# Reading a minibinder's interface with a bacterial methyltransferase domain

An arginine on a helix is the landmark of this site, offering a binder both a positive charge and a long side chain to lean against. It belongs to the target, a bacterial methyltransferase domain-containing protein, and shares the surface with aromatic residues and several loops.

Target sequence: MLNPSLSAGARQEQARWNERYQQSTSAPQPCRVLQENRHLLPRTGTALDLACGLGGNAYFLAAQGLETWAWDISDVAIDRVRQTAQQRGLLIHADIRDVAANPPAPVSFDVIVVSRFLDRGLTSALIEALKPNGRLYYQTFIKQAPEDVGPKEDQFRLDAQELLNMFRPLRILVYREEAQVGDLTSGWRNEALLVGQKEP

Starting minibinder, 78 residues: MVKISVIPDDDFVVLDSFQADPKDPEKTFEKGLKLVEKFKGEPISIIIYSDDKEQAKALRDAFKAKGLKAYVQELDGN

Predicted complex (target, then binder):
């Protein structure tokens, strides 16, 4: 089924990411902030992998017992997520979605994961989309990275402590932003990582 | 543990990757060059994930000597 509700700009973005994902033969992995902090996940509930790509976070969340939604603008990515979920018997609701235009509804998810995606305009919507006690896992690229890895445009890179400041209304459980401090060959330096909890 | 990933220069989508035998760095390098050949003509970078920093630096330098962009990242603890 064609989705004519996507804007022209969204269709351009979809085509760009479709081409990129078609080239990938790698098995996707859950992001570091999610893997390292799995002990902070609820045992049951709903989860969202926002801008999920090839689904690494979604598969991880569903394997933990969470009913999982996975949204991405790329139909190539979503088709792969649906296929993998079926093959593995995972409860994942994968949908093609322009999340900038169609953010999650308020009070919808116990867990939201965002990795390697940055839209500052979604900050309030993400906080509001968490249920009481819900948890946000977020990681993405920073400007002060020691390596030139990832997106080149500054708009897709966080300023110093920006991720922390964006989500300060949440109770911050974990924050990591090592950047260029100390031994540059050690640590996780190209991204900032955050886990936050919404108050009851 | 050693993992080699190939990504495009301008984003973060892993195009392909493999786990390597840390006891055989020469085979790791050869396998890495073969992996890069799949994407010849495209601007790509090599990420070397390792918990052995000296071996990782040696691999990085070897790839750089072939004119490739390469860098080291701490192996995640999965």
């Amino acid at each position: 089924m064609l989705n004519p509700s996507l804007s022209a700009g969204a269709r351009q973005e979809q085509a760009r990411w479709n081409e990129r994902y078609q080239q990938s033969t790698s098995a996707p992995q859950p992001c570091r902030v999610l893997q390292e902090n799995r002990h902070l996940l609820p045992r049951t509930g709903t989860a969202l992998d926002l801008a999920c790509g090839l689904g690494g976070n979604a598969y991880f969340l569903a394997a933990q017992g969470l009913e999982t939604w996975a949204w991405d603008i790329s139909d190539v990515a979503i088709d792969r997520v649906r296929q993998t979920a079926q093959q593995r018997g995972l409860l994942i609701h994968a949908d093609i979605r322009d999340v900038a235009a169609n953010p999650p509804a308020p009070v919808s998810f116990d867990v939201i994961v965002v990795s390697r995606f940055l839209d500052r305009g979604l900050t309030s919507a993400l906080i509001e989309a968490l249920k009481p006690n819900g948890r946000l896992y977020y990681q993405t690229f920073i400007k002060q990275a020691p390596e030139d890895v990832g997106p080149k445009e500054d708009q897709f890179r966080l300023d110093a402590q920006e991720l922390l400041n964006m989500f300060r209304p949440l109770r911050i459980l974990v924050y990591r932003e090592e950047a260029q401090v100390g031994d540059l060959t050690s640590g996780w330096r190209n991204e900032a990582l955050l886990v936050g909890q919404k108050e009851p | 543990m050693v993992k080699i990933s190939v990504i495009p220069d301008d984003d973060f989508v892993v195009l392909d990757s493999f786990q390597a035998d840390p006891k055989d760095p020469e085979k790791t390098f050869e396998k890495g060059l073969k992996l890069v050949e799949k994407f010849k003509g495209e601007p790509i970078s090599i990420i070397i994930y390792s918990d052995d920093k000296e071996q990782a630096k040696a691999l990085r330098d070897a790839f750089k000597a072939k004119g490739l962009k390469a860098y080291v990242q701490e192996l995640d603890g999965n």

Nothing here is measured in a lab: the structures are predicted, and each effect is judged by how a model rates the interface. All mutations are in the binder. Each mutant is made from, and compared with, the best design so far, called the template.

## 1. Asp9Gly

What happens when Asp9, in a binder loop, becomes glycine?

Predicted binding is essentially unchanged. Asp9 has a backbone hydrogen bond to target Lys152, which Gly9 only grazes, and binder Leu15 loses its packing against target Gln23. In exchange, binder Asp10 settles against that lysine, and binder Lys69 forms a salt bridge with target Asp148. The gains and losses may cancel. The template stays.

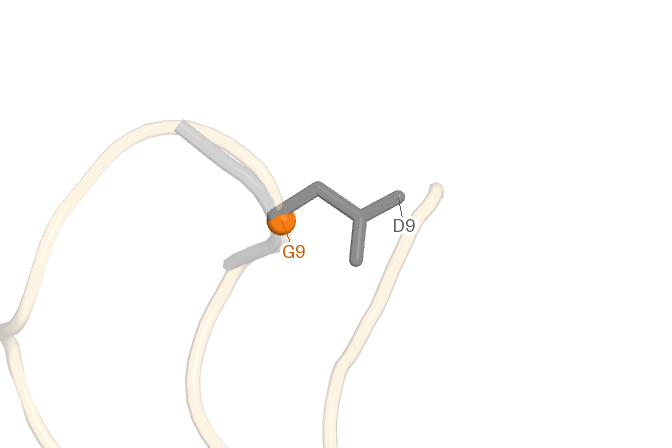
Asp9Gly, with no target residue near enough to draw; close-ups show the old side chain in gray, the new in orange and target residues in blue. Throughout, dashed lines are the polar contacts of just the one model drawn; some don't hold up in repeat predictions, and the text doesn't count them.

## 2. Asp16Trp

How does the binder's second strand respond to Asp16Trp?

The mutant comes out far behind in the prediction and is dropped. Asp16 only brushes target Thr25 and Ser26, and with tryptophan the model cannot place the binder reliably. A bulky ring may crowd this small, polar stretch of the target, although the contacts do not establish that.

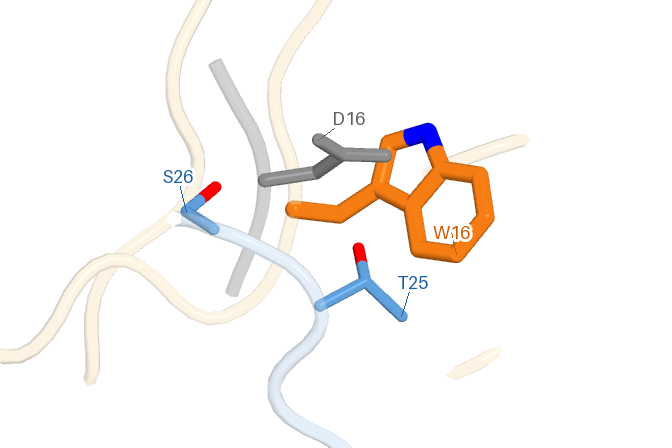
Asp16Trp beside target Thr25 and Ser26.

## 3. Lys53Gln

What does Lys53Gln do in the binder's second helix?

The prediction is about level, so the template is kept. Lys53 hydrogen-bonds to target Ser186, whereas the shorter glutamine just skims target Thr185. The binder shifts: its Gln73 and Glu74 lose hydrogen bonds to the backbone of target Gly187, and its Asp11 loses packing against target Arg20. New polar links join binder Tyr71, Gln73 and Glu74 to target Asp148, Asn190 and Arg32, respectively. This region seems to allow more than one arrangement.

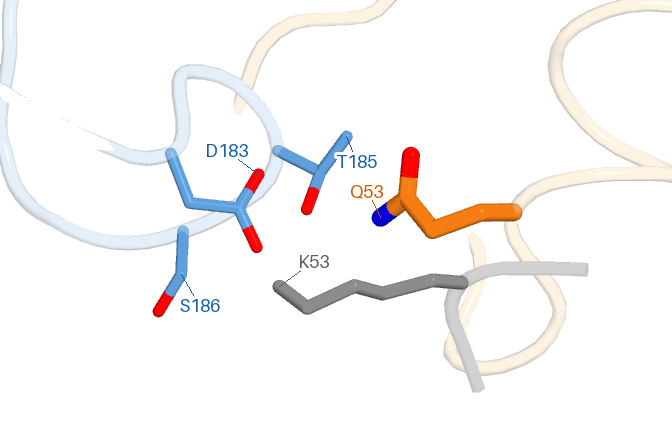
Lys53Gln with target Asp183, Thr185 and Ser186.

## 4. Asp11Ser, Glu42Ser, Lys53Gln and Lys57Phe

How do Asp11Ser, Glu42Ser, Lys53Gln and Lys57Phe fare together?

Predicted binding is sharply reduced, and the set is discarded. No dependable complex emerges. In the template, the binder's loop residue Asp11 lies against target Arg20 and pairs with its charge, which serine cannot do. Binder Glu42 and Lys57 make only glancing contact with target Gln23 and Thr185. Lys53Gln is neutral alone, which points toward the other mutations or the combination without singling one out.

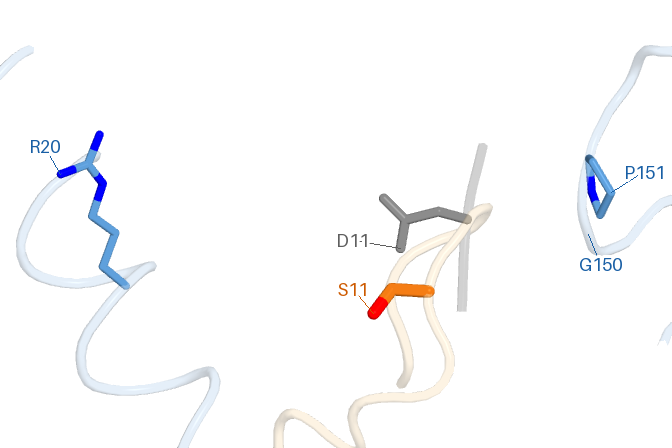
Asp11Ser with target Arg20, Gly150 and Pro151.

## 5. Leu15Ser

What follows from Leu15Ser, in the second strand?

This mutant falls far behind in the prediction and is set aside. Leu15 rests against target Gln23 while its backbone hydrogen-bonds to target Thr25. Serine has the same backbone groups, yet the model finds no trustworthy placement. The leucine side chain probably helps hold the strand where those bonds can form, through packing against the target or within the binder.

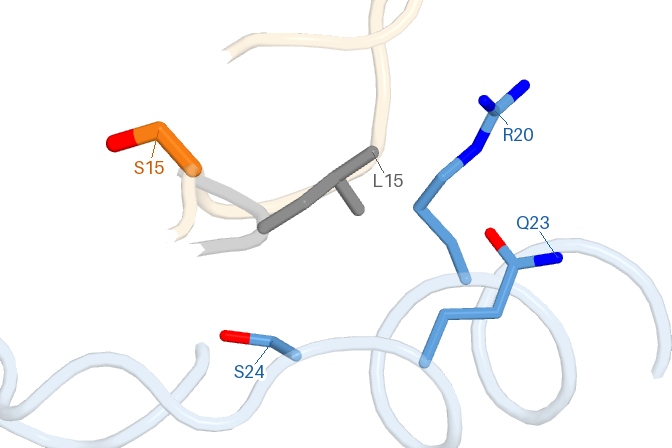
Leu15Ser, overlaid on the template's pose, with target Arg20, Gln23 and Ser24.

## 6. Pro8Asp, Phe12Leu, Val14Arg and Glu42His

What is the joint effect of Pro8Asp, Phe12Leu, Val14Arg and Glu42His?

Predicted binding drops steeply, and none is kept. In the template, Pro8 leans on target Arg20, and Phe12 nestles among target Trp17, Arg116 and Phe141. Binder Val14 touches target Ser26 and makes a backbone hydrogen bond to target Ser24, while binder Glu42 is peripheral. Two nonpolar contact residues become charged at once, which could be disruptive, but the mutant's pose is too uncertain to show a cause.

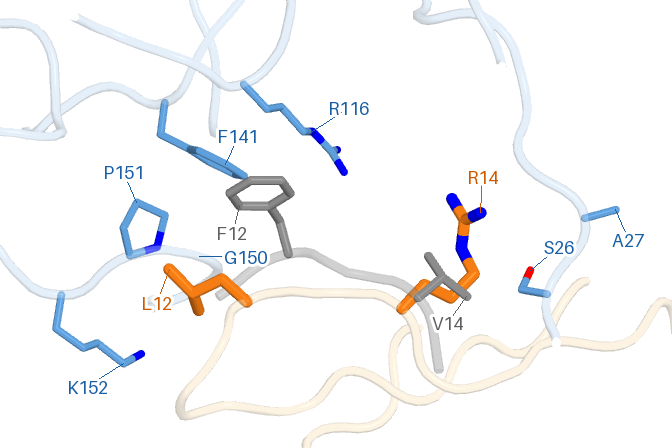
Phe12Leu and Val14Arg, overlaid on the template's pose, with target Ser26, Arg116, Phe141 and Gly150 to Lys152.

## 7. Pro8Ala

How does Pro8Ala, in the first strand, compare?

It comes out far ahead in the prediction and becomes the template. Alanine keeps proline's contact with target Arg20, and the differences appear in the adjoining binder loop. There, Asp9 gains a backbone-to-backbone hydrogen bond with target Gly150 and trades its backbone bond to target Lys152 for a salt bridge. Binder Asp11 adds a salt bridge with target Arg16, while binder Phe12 leaves target Trp17. Removing proline's rigid ring plausibly lets the loop fit the target more closely.

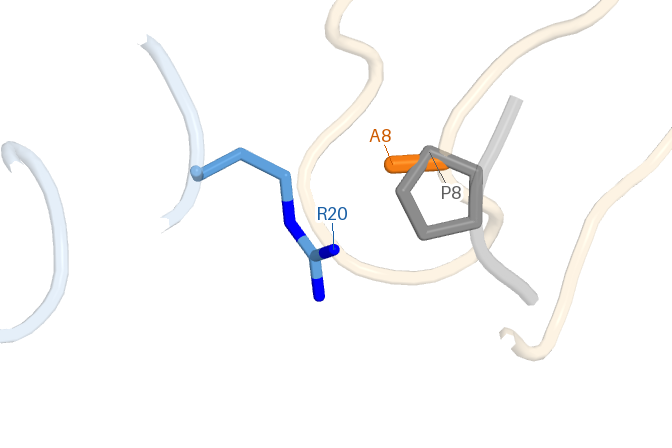
Pro8Ala next to target Arg20.

## 8. Phe12Glu

What does the loop mutation Phe12Glu bring?

A large reduction in predicted binding follows, so the template stands. Phe12 sits against target Arg116, Phe141 and Val149. Glutamate touches all three and adds a salt bridge and a backbone hydrogen bond to the arginine, but it also comes near the like charge of target Glu191. Elsewhere, binder Asp9 loses its salt bridge to target Lys152, and binder Gln73 its bond to target Gly187. Placing a carboxylate in a partly nonpolar pocket, close to another acid, likely costs more than the new bonds repay.

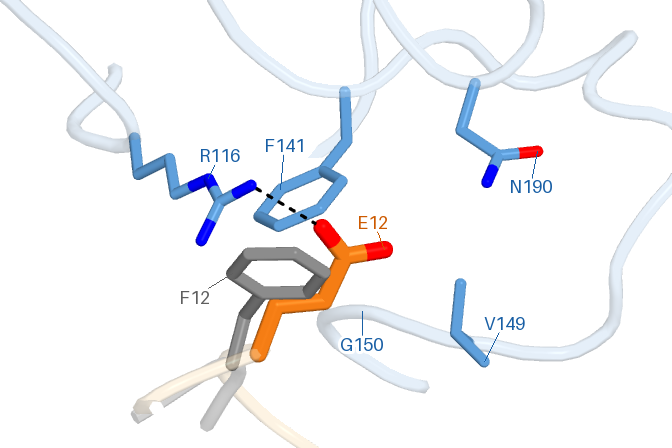
Phe12Glu among target Arg116, Phe141, Val149, Gly150 and Asn190.

## 9. Glu42Gln

What happens when Glu42, in another binder loop, becomes glutamine?

Predicted binding is reduced, and glutamate is retained. In this template, Glu42 forms a salt bridge with target Arg20 and a hydrogen bond with target Gln23. Glutamine, similar in shape but neutral, hydrogen-bonds to both. The lost charge pairing is the likely cost in this setting.

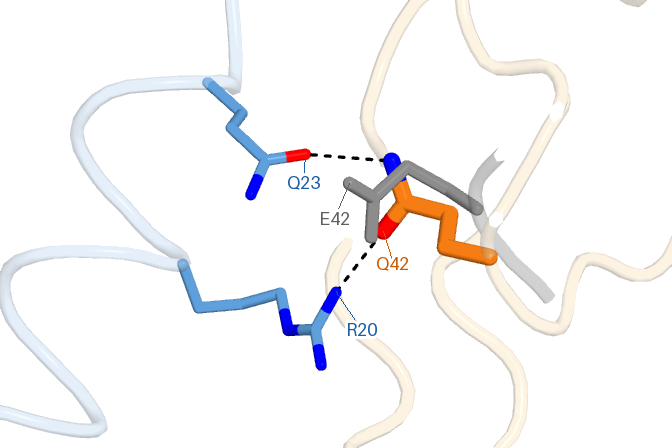
Glu42Gln facing target Arg20 and Gln23.

## 10. Asp10Glu, Val13Ile, Lys23Asp and Gly77Glu

Where do the loop mutations Asp10Glu, Val13Ile, Lys23Asp and Gly77Glu leave the design?

They leave it far behind in the prediction and are not carried forward. Glu10 keeps aspartate's contact with target Lys152 but lacks its salt bridge to target Arg20. The larger Ile13 adds target Trp17 to valine's partners, Arg20 and Tyr21, while binder Ala8 loses touch with that arginine. Neither Asp23 nor Glu77 of the binder engages the target consistently. Altered packing around the arginine may contribute, as may the added negative charge, but the effects cannot be separated.

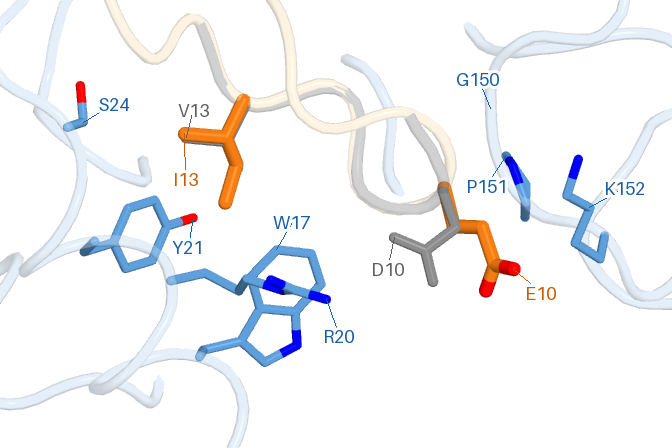
Val13Ile and Asp10Glu with target Trp17, Arg20, Tyr21, Ser24 and Gly150 to Lys152.

## 11. Asp10Pro, Arg60Val, Leu75Asn and Asp76Ser

What comes of combining Asp10Pro, Arg60Val, Leu75Asn and Asp76Ser?

There is no real change in predicted binding, and the template remains. Pro10 still meets target Lys152 but gives up the salt bridge to target Arg20. Binder Asp9 loses its bonds to target Gly150 and Lys152, and binder Val13 slips off the arginine. At the margins, Val60 loses a faint contact with target Thr185, Asn75 still grazes target Arg32, and Ser76 moves against it. The contacts do not explain the even result, but the salt bridge from position 10 appears dispensable.

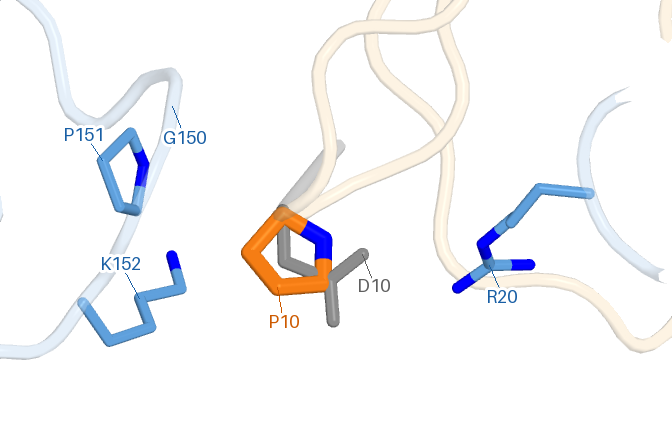
Asp10Pro with target Arg20, Gly150, Pro151 and Lys152.

## 12. Asp9Thr

How does the loop respond to Asp9Thr?

Predicted binding is improved, and this mutant is the new template. Threonine keeps the backbone bond to target Gly150 and exchanges the salt bridge with target Lys152 for packing against target Val149. Binder Val72, Glu74 and Asp76 gain contacts with target Thr185, Ser186 and Arg32, respectively, although Glu74 loses a salt bridge to target Arg176. Since glycine is neutral here in the starting design, the benefit may come from threonine's branched side chain meeting the valine, beyond simply removing a charge.

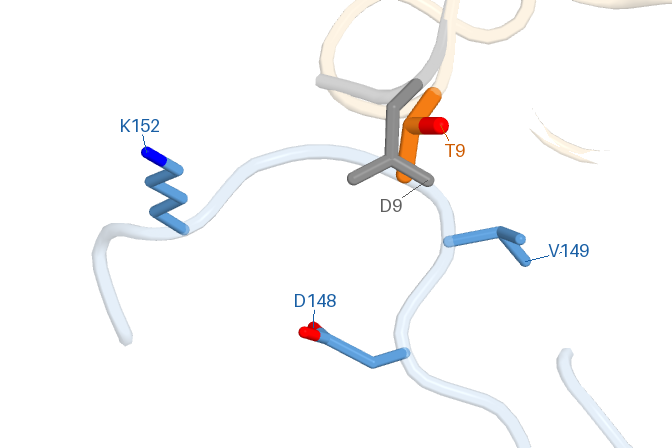
Asp9Thr beside target Asp148, Val149 and Lys152.

## 13. Asp10Ser, Glu42Pro, Tyr71Gln and Gln73His

What do Asp10Ser, Glu42Pro, Tyr71Gln and Gln73His do as a group?

The prediction puts this mutant far behind, and it is dropped. No reliable pose is found. The template's Asp10 and Glu42 form salt bridges with target Lys152 and Arg20, respectively. On the binder's fourth strand, Tyr71 covers target Glu147 and Val149, while Gln73 lies against target Trp188 and bonds to the backbone of target Gly187. Disturbing several patches at once may be too much, with no one mutation identifiable as the cause.

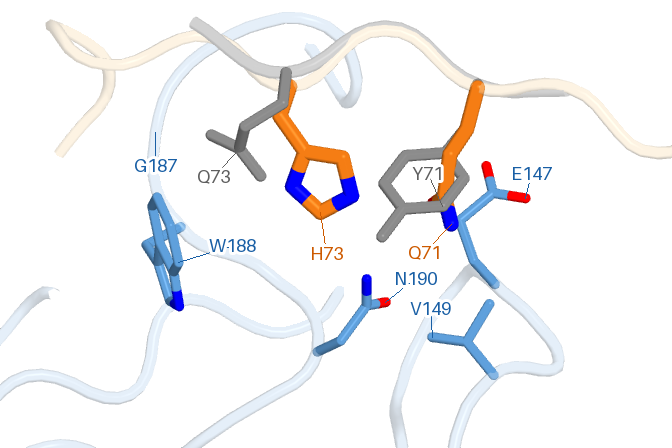
Gln73His and Tyr71Gln, overlaid on the template's pose, with target Glu147, Val149, Gly187, Trp188 and Asn190.

## 14. Asp10Glu, Phe12Asp, Leu15Phe and Gln73Glu

How does the design take Asp10Glu, Phe12Asp, Leu15Phe and Gln73Glu?

Predicted binding is greatly reduced, leaving the template in place. The model cannot settle on a complex. Asp12 brings an acid to the position facing target Arg116, Phe141 and Val149, echoing Phe12Glu. Phe15 adds bulk where leucine meets target Gln23, Glu73 adds charge where glutamine meets target Trp188, and Glu10 lengthens the partner of target Lys152. Any of these could contribute.

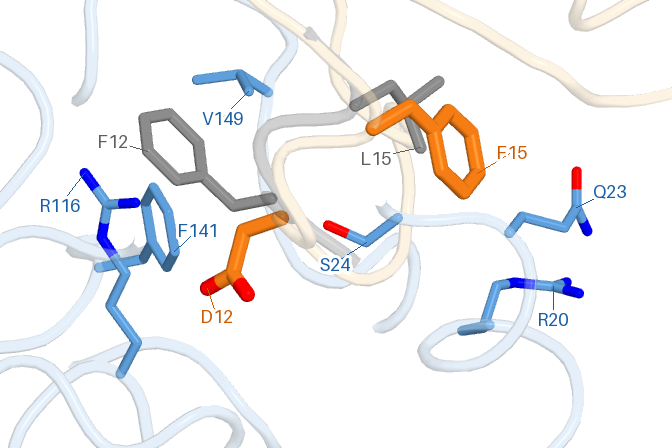
Leu15Phe and Phe12Asp with target Arg20, Gln23, Ser24, Arg116, Phe141 and Val149.

## 15. Ile7Val, Phe12Gly, Val14Thr and Tyr49Gln

What results from Ile7Val, Phe12Gly, Val14Thr and Tyr49Gln?

The mutant comes out ahead in the prediction, and all four enter the template. Gly12 gives up the ring's packing and makes a backbone hydrogen bond to target Arg116. Val7 preserves the contact with target Val149, and Thr14 those with target Ser24 and Ser26. Position 49, in the third strand, stays off the interface.

Binder Glu74 gains salt bridges with target Arg32 and Arg176, and binder Thr9 meets target Asp148. A few contacts lapse, including binder Asp11's salt bridge to target Arg16. No single mutation can take the credit, but the ring at position 12 is evidently not required here. This suggests that Phe12Glu suffers more from its charge than from the missing phenylalanine.

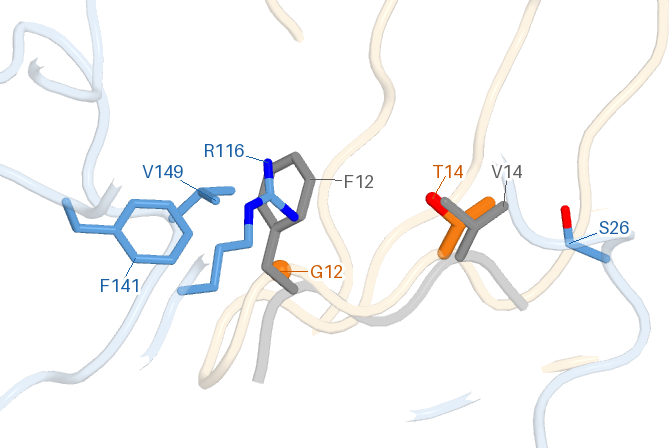
Phe12Gly and Val14Thr with target Ser26, Arg116, Phe141 and Val149.

## 16. Glu42Gln

What does Glu42Gln do in the present template?

Predicted binding holds about steady, and the template keeps its glutamate. As in mutant 9, the salt bridge to target Arg20 becomes a hydrogen bond, and the hydrogen bond to target Gln23 survives. Packing against that glutamine is also lost. The contacts do not explain why the same mutation costs something earlier and little now; the value of this charge seems to depend on the rest of the binder.

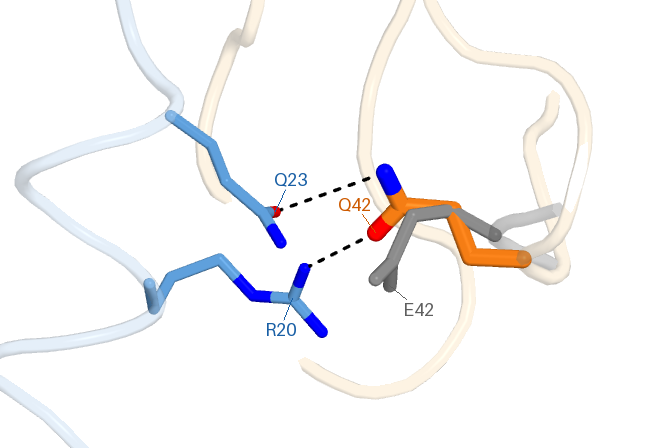
Glu42Gln with target Arg20 and Gln23.

## What this target wants from a binder

The best design is mutant 15, carrying Ile7Val, Pro8Ala, Asp9Thr, Phe12Gly, Val14Thr and Tyr49Gln. It comes out far ahead of the start in the prediction, with a confidently modelled interface.

Final sequence: MVKISVVATDDGVTLDSFQADPKDPEKTFEKGLKLVEKFKGEPISIIIQSDDKEQAKALRDAFKAKGLKAYVQELDGN

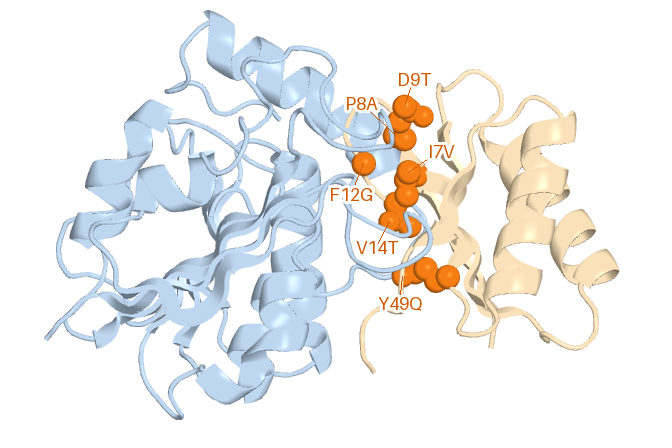
The final complex, with the target in pale blue, the binder in pale orange and side chains that differ from the start as orange spheres.

The predictions favor a binder whose residues 7 to 16 follow the target closely, bonding through their backbone to target Ser24, Thr25, Ser26, Arg116 and Gly150. Single mutations support alanine over proline at position 8, threonine over aspartate at 9, and leucine over serine at 15. Glycine serves at 12, with threonine at 14, although these are tested only in combination.

Target Arg20 is surrounded by the binder's small nonpolar Ala8 and Val13 and acidic Asp11 and Glu42, with the last charge mattering in one template but not another. On the other side of the interface, binder Tyr71 covers target Val149, binder Gln73 lies against target Trp188, and binder Glu74 pairs with target Arg32 and Arg176. These are modelled contacts whose individual worth is untested. Positions 10 and 53 appear more forgiving.

The predictions disfavor an acid at binder position 12, serine at 15 and tryptophan at 16. They also caution against judging by salt bridges alone: Phe12Glu gains one with the target and falls far behind, while Asp9Thr gives one up and comes out ahead.